# A nanobody against a ubiquinol-cytochrome c chaperone domain-containing protein

The site on this ubiquinol-cytochrome c chaperone domain-containing protein mixes oily and charged chemistry. Its helices present methionine, valine and isoleucine side chains among acids and arginines, so a binder has to cover nonpolar surface without stranding charges away from water. All structures here are predicted, and each outcome comes from comparing computed interfaces, with nothing measured.

Target sequence: MSLISRLLGKRPDSRDAVRPLWHRVVEIARERAWYAEGGVADTVPGRFDAVTLVLALVMLRMERDKHAPAGGGNGGDNGGVRGDDRLIEPSVRLTELFVDDMDGQLRQSGVGDLGVGKRMGRLMSVLGGRIGAFREALAGHDDVALAQVLERNLTLSPGADMAWLKREVRRLHADIDSLSFEDLMAARISR

Starting nanobody: EVQVVESGGGLVQPGGSLRLSCAASGFSVDFKFLDVGWYRQAPGNQHERVAIILFWGAKHYPDSVKGRFTISRDNAKNTGYLQMNSLKSEDTAVYYCATSDFFGGRGSKLYWGQGTQVTVSS

The two are predicted to dock like this:
């Protein structure tokens, strides 16, 4: 860290680099179809579950060793020496944004009588557990496993359409998984 | 306060295997919320990260060890592990465990052990 960065009180690139991606995660989780077609409850818990679902899919992409596109112009995922390491820092920063934003929303909603450490521990446990669950359920084509994970991890309204939810989650997972490093970091997730 | 202790190093022939352990204690948060990394340094070289496991289970390896090294953790024992298979003379180094405290020092601080020597020689 340079002396100038300390004087300005800035950390010029760590969380700022992933803010577009975090905002895109929230934006996708707010799409009407999750609630109207899928039957996720349009309540604080349901909205939290949708955000956490979309974030989990992004985190799964970030933990995979994705081959960089061929060609020399993109220094990002040049695959040999540092390609794997380039997503570690962004993924950590993204979890920090999740915890900070969700903790703030929990405090505003009146849920937050717990101390900061307990709220943060709960949020980290939920995120880590859901990433692990979706990693397992999405590793293959087992629709029963995916339905069980979705039912366990989404607050669903009566009449929820599990077939729709499975299709949408698999579509979103595939779309995010296909992104290059540059498209991911620029939050270019097609919808 | 915070202690990180490596063990399991030793002398092994090329093609052999070793399992390193990293015992962590003294953190104010549950071990399951720590990120755990393994680094190595050979004489005359800079530190090289050879594995990391993040608190949500993501694992990362450089190409030099991918497919040969496996990081894991046992949260009930507050211990991280590095399984090293198909060892080569180039893997000879002092291996260090490093951990980070997500709550108390997110993105700010790594805690290092004293290191354990791994020597791959015929």
């Amino acid at each position: 860290m340079s002396l100038i960065s300390r004087l300005l009180g800035k950390r010029p690139d760590s969380r700022d680099a992933v803010r577009p991606l975090w905002h895109r995660v929230v934006e996708i989780a707010r799409e009407r179809a999750w609630y109207a077609e899928g039957g996720v409850a349009d309540t604080v818990p349901g909205r939290f579950d949708a955000v956490t679902l979309v974030l989990a899919l992004v985190m799964l992409r970030m933990e995979r060793d994705k081959h960089a596109p061929a060609g020399g112009g993109n220094g990002g995922d040049n695959g040999g020496v540092r390609g794997d390491d380039r997503l570690i820092e962004p993924s950590v920063r993204l979890t920090e944004l999740f915890v900070d934003d969700m903790d703030g929303q929990l405090r505003q909603s009146g849920v937050g009588d717990l101390g900061v450490g307990k709220r943060m521990g709960r949020l980290m446990s939920v995120l880590g557990g859901r990433i692990g669950a979706f990693r397992e359920a999405l590793a293959g084509h087992d629709d029963v496993a995916l339905a069980q994970v979705l039912e366990r991890n989404l607050t669903l309204s009566p009449g929820a359409d599990m077939a729709w939810l499975k299709r949408e989650v698999r579509r979103l997972h595939a779309d995010i998984d296909s992104l290059s490093f540059e498209d991911l970091m620029a939050a270019r997730i097609s919808r | 306060e915070v202690q990180v202790v490596e063990s399991g190093g030793g002398l092994v022939q090329p093609g052999g295997s070793l399992r390193l352990s990293c015992a962590a204690s003294g953190f104010s948060v549950d071990f399951k919320f720590l990120d755990v990394g393994w680094y190595r340094q050979a004489p005359g070289n800079q530190h090289e990260r050879v594995a990391i496991i993040l608190f949500w289970g993501a694992k990362h390896y450089p190409d030099s060890v991918k497919g040969r090294f496996t990081i894991s953790r046992d949260n009930a024992k507050n211990t991280g592990y590095l399984q090293m298979n198909s060892l080569k003379s180039e893997d000879t180094a002092v291996y260090y465990c490093a951990t980070s405290d997500f709550f108390g020092g997110r993105g700010s601080k790594l805690y290092w052990g004293q290191g354990t020597q791994v020597t791959v020689s015929s």

Numbering runs sequentially along each chain, not by an antibody scheme. Each variant carries a swap made on the template, the best design so far.

## The CDR2 contact

Trp56→Tyr, in CDR2, makes predicted binding much weaker. The tryptophan lies against target Met59, Ser91, Val92, Thr95 and Ile131, with a backbone hydrogen bond to Arg135. The tyrosine variant cannot be placed on the target with confidence, so its contacts are unknown. The starting design may depend on the broad indole ring to settle into position, and Trp56 stays.

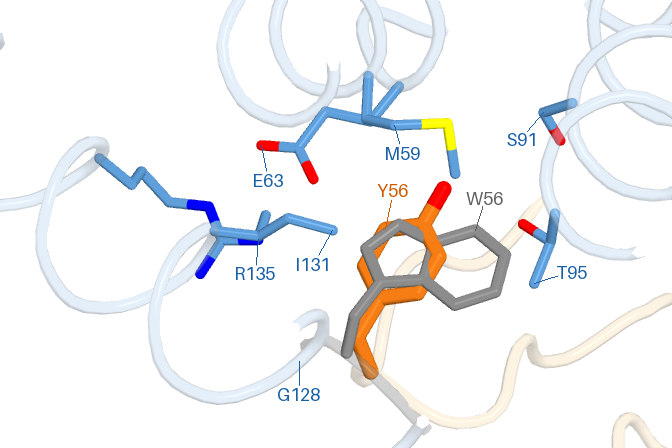
Trp56→Tyr, with the old side chain gray, the new one orange, and target residues including Met59, Thr95, Ile131 and Arg135 blue. Each close-up shows one of several predicted models, with close polar atoms joined by dashes; the discussion ignores those that don't recur across predictions.

## CDR3 over the target helices

With Ser100→Arg, in CDR3, the nanobody is much more likely to bind, by the model. The serine has no lasting partner, whereas the arginine reaches target Val92, despite bringing its positive charge near target Arg93.

The pose also shifts. Binder Arg49 meets target Ile88, binder Phe55 meets target Leu127, and binder Trp56 hydrogen-bonds to target Glu63. In exchange, Trp56 leaves target Val92 and Thr95, and binder Phe103 leaves target Met120. The benefit may come from the long, flexible side chain, the reseated interface or both. This variant becomes the template.

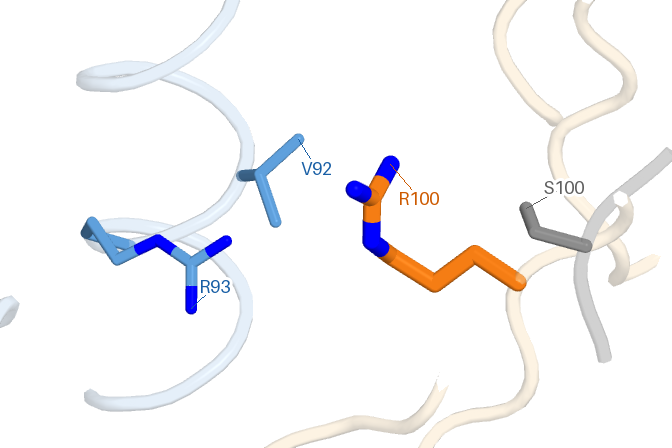
Ser100→Arg beside target Val92 and Arg93.

Phe102→Tyr strengthens predicted binding. Both rings rest on target Val92, Thr95, Glu96 and Met124, so the contacts do not explain the gain. A hydroxyl may suit this partly polar patch, though no new hydrogen bond appears. Tyr102 is carried forward.

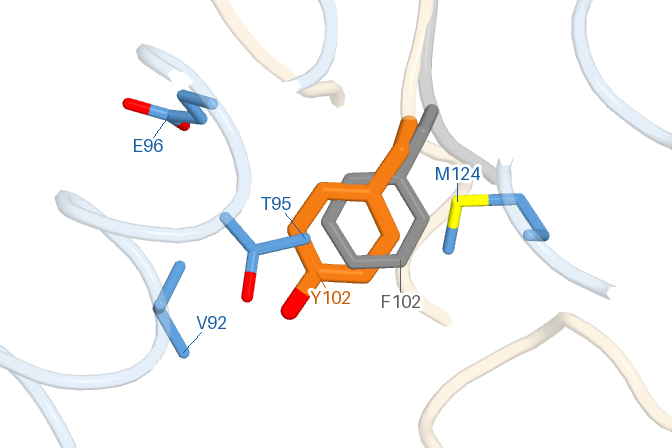
Phe102→Tyr among target Val92, Thr95, Glu96 and Met124.

## The CDR1 edge and the polar side of CDR3

Val29→Ile, in CDR1, leaves predicted binding about the same. Valine only grazes target Met120, and the longer isoleucine also brushes Met124 without settling against either. Binder Phe103 picks up target Val116, while binder Phe55 loses target Leu127. The template keeps Val29.

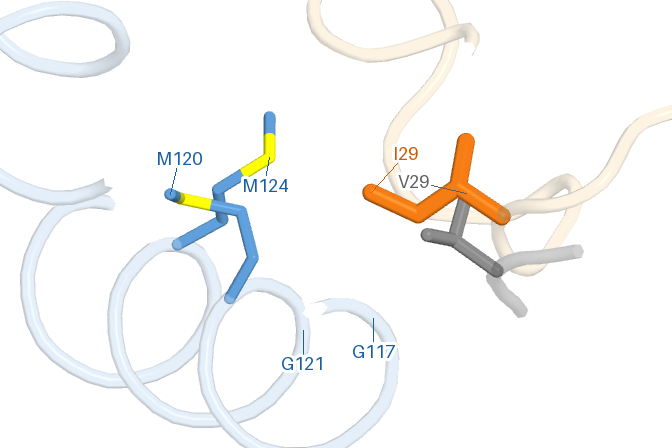
Val29→Ile near target Gly117, Met120, Gly121 and Met124.

Ser108→Arg, in CDR3, gives a variant that is less likely to bind, by the model. Serine sits against target Glu96 and holds it through both backbone and side-chain hydrogen bonds. Arginine could in principle pair with that acid, but it ends up near the positive charges of target Arg15 and Arg93. Lost hydrogen bonds and added repulsion are plausible costs, and Ser108 stays.

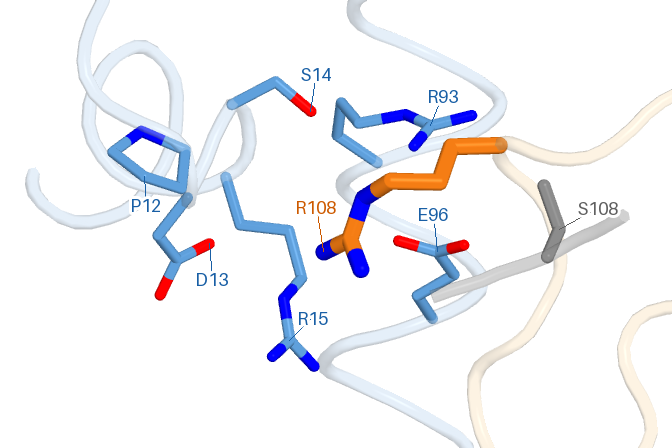
Ser108→Arg near target Arg15, Arg93 and Glu96, with the old binder laid onto the new pose.

Val29→Ser makes no appreciable difference to predicted binding. The faint contact with target Met120 disappears. Elsewhere, binder Phe103 gains target Gly121, while the links from binder Phe55 to target Leu127 and binder Trp56 to target Arg135 drop out. Since both a larger oily residue and a small polar one are tolerated, position 29 seems to contribute little. The swap is not kept.

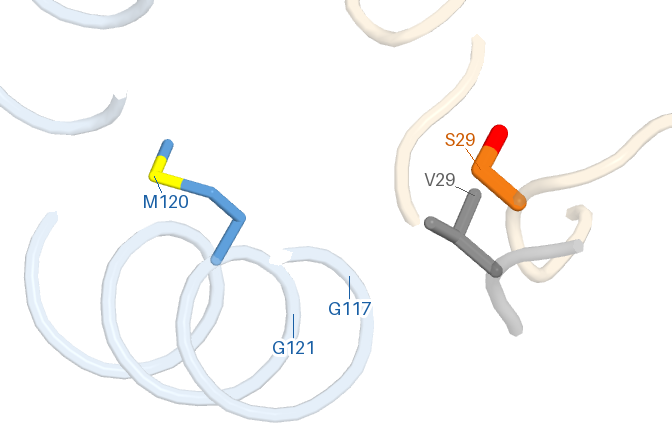
Val29→Ser near target Gly117, Met120 and Gly121.

After Arg106→Gln, in CDR3, the model finds binding about as likely as before. Either side chain only skims target Arg15 and Asp100. The arginine forms a salt bridge with target Asp100 in the starting design but not in this template, which may be why its charge is dispensable. The template is unchanged.

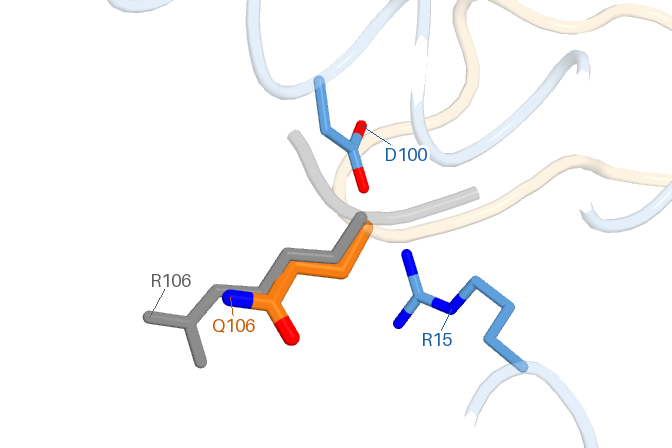
Arg106→Gln beside target Arg15 and Asp100.

Ser108→Tyr weakens predicted binding sharply. The ring leans on target Arg93, and binder Gly105 gains a backbone hydrogen bond to target Arg15, but the serine's bonds to target Glu96 are gone. Both bulky replacements give up that pairing, which suggests that position 108 needs a small hydrogen-bond donor able to approach the acid closely. Serine is retained.

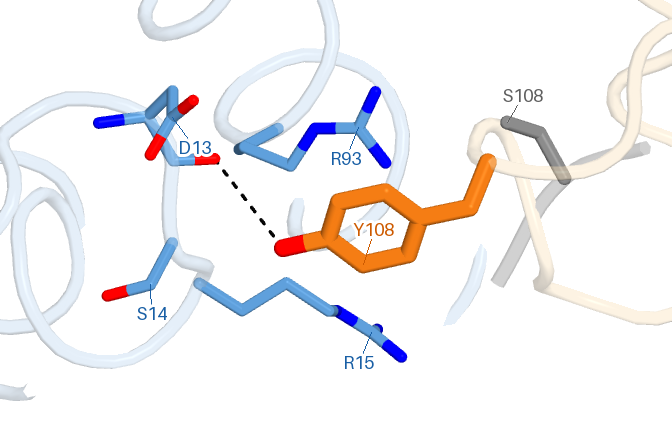
Ser108→Tyr near target Asp13, Ser14, Arg15 and Arg93, with the old binder laid onto the new pose.

## The end of CDR2

Tyr61→Met leaves predicted binding level with the template. The tyrosine makes glancing contact with target Asp85, while methionine lies against target Gly80 in a glycine-rich stretch. Salt bridges form between binder Arg49 and target Asp85 and between binder Arg106 and target Asp13, though Arg106 also nears the like-charged target Arg15. These changes bring no net gain, so Tyr61 stays.

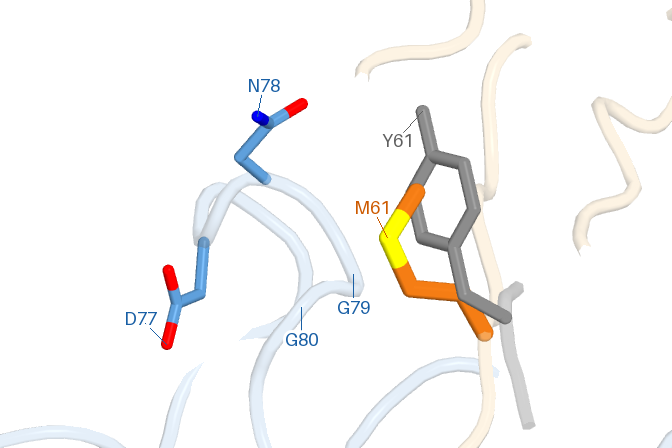
Tyr61→Met beside target Asp77, Asn78, Gly79 and Gly80.

## The nonpolar face under the CDRs

Phe33→Leu, in CDR1, makes the nanobody more likely to bind, by the model. Leucine covers the same target residues as phenylalanine: Gly121, Met124 and Ser125. Binder Trp56 regains target Thr95, and binder Phe55 releases target Leu127. A smaller aliphatic group may fit more comfortably against the helix here, although the unchanged local contacts cannot confirm that. Leu33 joins the template.

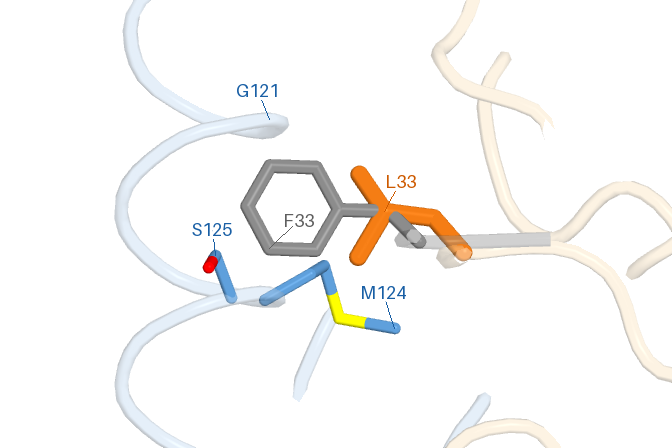
Phe33→Leu against target Gly121, Met124 and Ser125.

With Arg100→Trp, predicted binding is far weaker. Tryptophan keeps target Val92 and adds Leu8, but the pose moves, bringing binder His47 and Leu110 onto target Leu3 and Ile4. Binder Arg49 loses target Ile88, binder Trp56 loses target Thr95, and binder Ser108 loses its backbone hydrogen bond to target Glu96. Reaching Val92 is evidently not enough, and the rigid ring appears to trade helical contacts for less useful ones at the target's N-terminus. Arg100 remains.

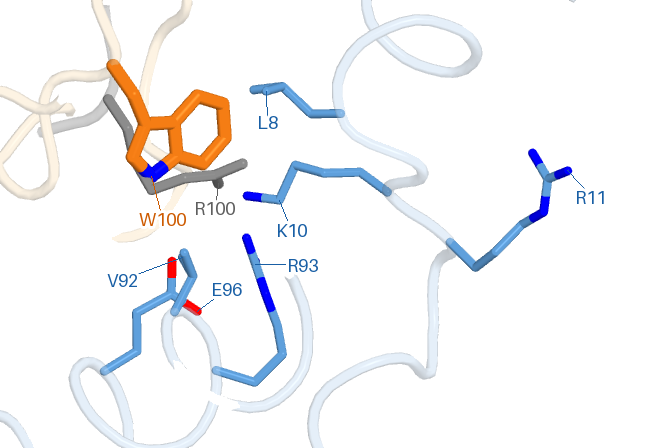
Arg100→Trp among target residues including Leu8, Val92, Arg93 and Glu96.

Trp56→Tyr, made on the current template, leaves predicted binding about the same. Tyrosine keeps target Ile131 and the backbone hydrogen bond to Arg135, and gains Gly128 while giving up Met59, Ser91 and Thr95. Binder Phe103 adds target Val99.

The same swap is very costly in the starting design. Binder Leu33, Arg100 and Tyr102 may together hold the pose well enough to tolerate a smaller ring, though no variant isolates which matters. The template keeps Trp56.

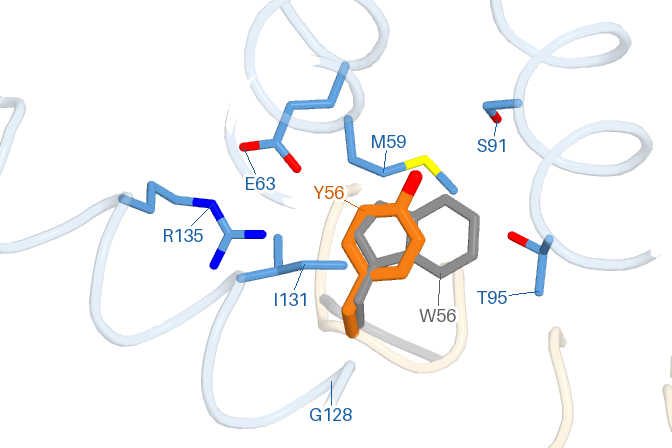
Trp56→Tyr with target residues including Met59, Gly128, Ile131 and Arg135.

## CDR3 around the target's charged residues

Gly107→His has no clear effect on predicted binding. Glycine sits at the fringe of target Arg15, Glu96 and Asp100, and histidine rests directly against Arg15. There seems to be room for a side chain but little reward for it, and the swap is not carried forward.

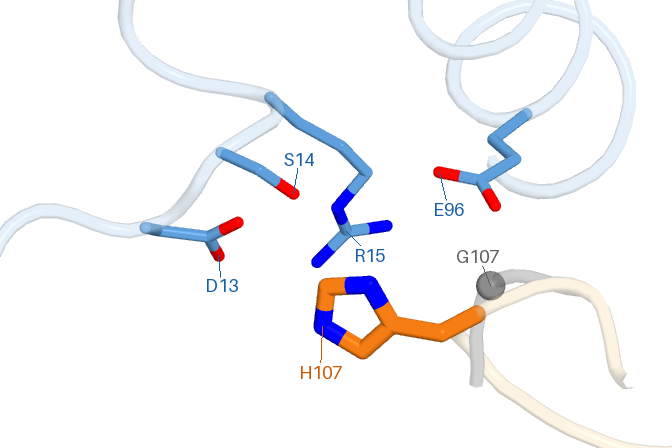
Gly107→His near target Asp13, Ser14, Arg15 and Glu96.

The Gly107→Ser variant is about as likely to bind as the template, by the model. Serine just brushes target Glu96, and binder Arg106 gains a backbone hydrogen bond to target Arg15. As with histidine, extra contact with that arginine appears to be worth little. Gly107 stays.

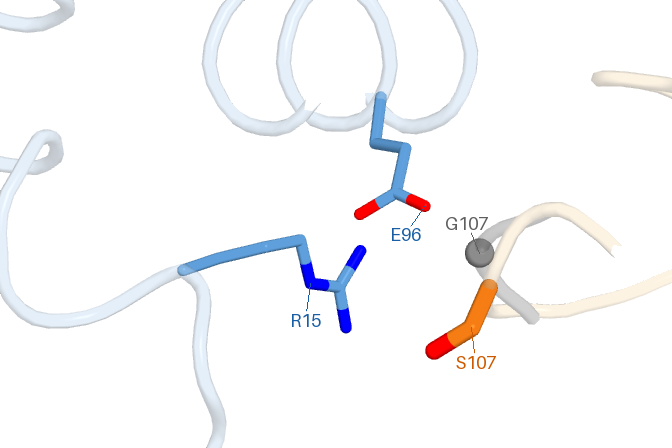
Gly107→Ser beside target Arg15 and Glu96.

With Leu110→Tyr, predicted binding holds steady. Leucine has no consistent target partner, whereas tyrosine hydrogen-bonds to target Arg93. Binder Phe103 gains target Val99, but binder Ser108 sits less snugly on target Glu96. These changes may offset one another, and the template keeps Leu110.

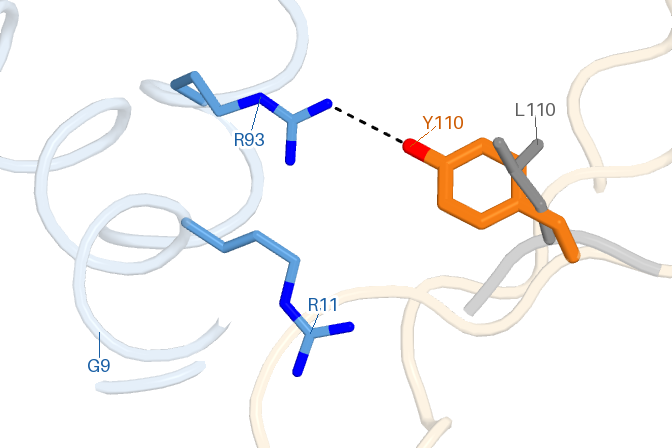
Leu110→Tyr near target Gly9, Arg11 and Arg93.

Tyr102→His weakens predicted binding. Histidine keeps target Val92 and Met124 and hydrogen-bonds to Glu96, but no longer lies across Thr95 and Glu96. Binder Ser108 loses its packing and backbone hydrogen bond to that glutamate, and binder Arg49 leaves target Ile88. A salt bridge from binder Arg100 to target Glu89 and contact between binder Trp56 and target Val92 do not compensate. The larger, six-membered ring probably fills this patch better, so Tyr102 stays.

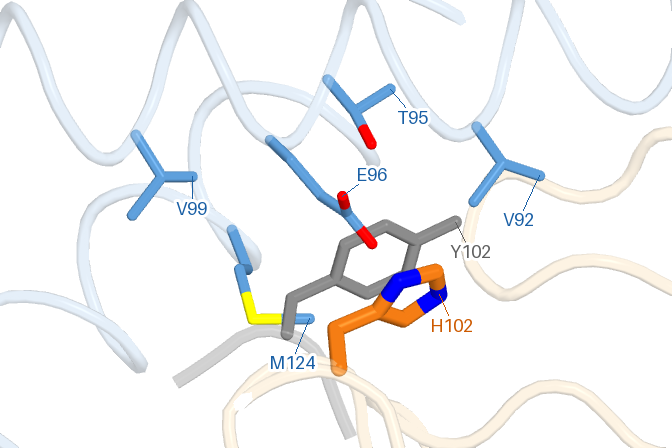
Tyr102→His among target Val92, Thr95, Glu96, Val99 and Met124.

## The whole interface

The best design of the series carries Phe33→Leu/Ser100→Arg/Phe102→Tyr. Its predicted binding is much stronger than that of the start, and its interface is modelled with confidence.

Final nanobody: EVQVVESGGGLVQPGGSLRLSCAASGFSVDFKLLDVGWYRQAPGNQHERVAIILFWGAKHYPDSVKGRFTISRDNAKNTGYLQMNSLKSEDTAVYYCATRDYFGGRGSKLYWGQGTQVTVSS

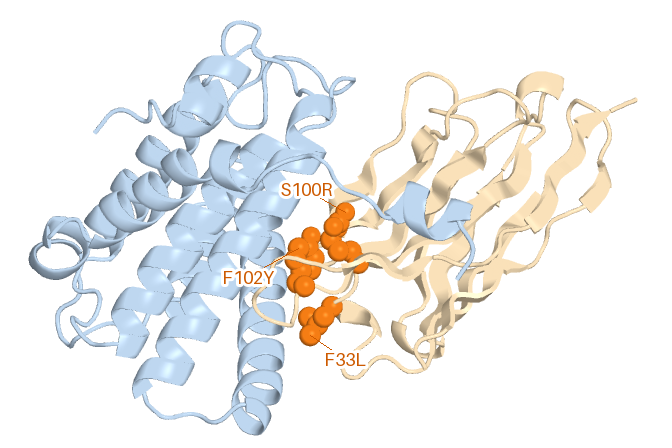
The final complex, with the target pale blue, the binder pale orange, and side chains that differ from the start as orange spheres.

The predictions favor a binder that covers the target's helices with nonpolar and aromatic groups. Binder Leu33, Phe55, Tyr102 and Phe103 gather around target Met124, while binder Trp56 covers target Met59 and Ile131. Leucine is preferred to phenylalanine at 33, and tyrosine to phenylalanine or histidine at 102. Tryptophan is the safer choice at 56, where tolerance of tyrosine depends on the rest of the design.

Among polar residues, the predictions favor a long, flexible arginine at binder position 100, reaching target Val92, and a small serine at 108, hydrogen-bonded to target Glu96. Binder framework residues Asp63 and Lys66 add salt bridges to target Lys66 and Asp65, though no swap tests them.

The changes to avoid, by the model, are bulk at binder position 108, tryptophan at 100 and histidine at 102, all of which disturb the hold of position 108 on target Glu96. The swaps tried at binder positions 29, 61, 106, 107 and 110 make little predicted difference, even when they add a contact.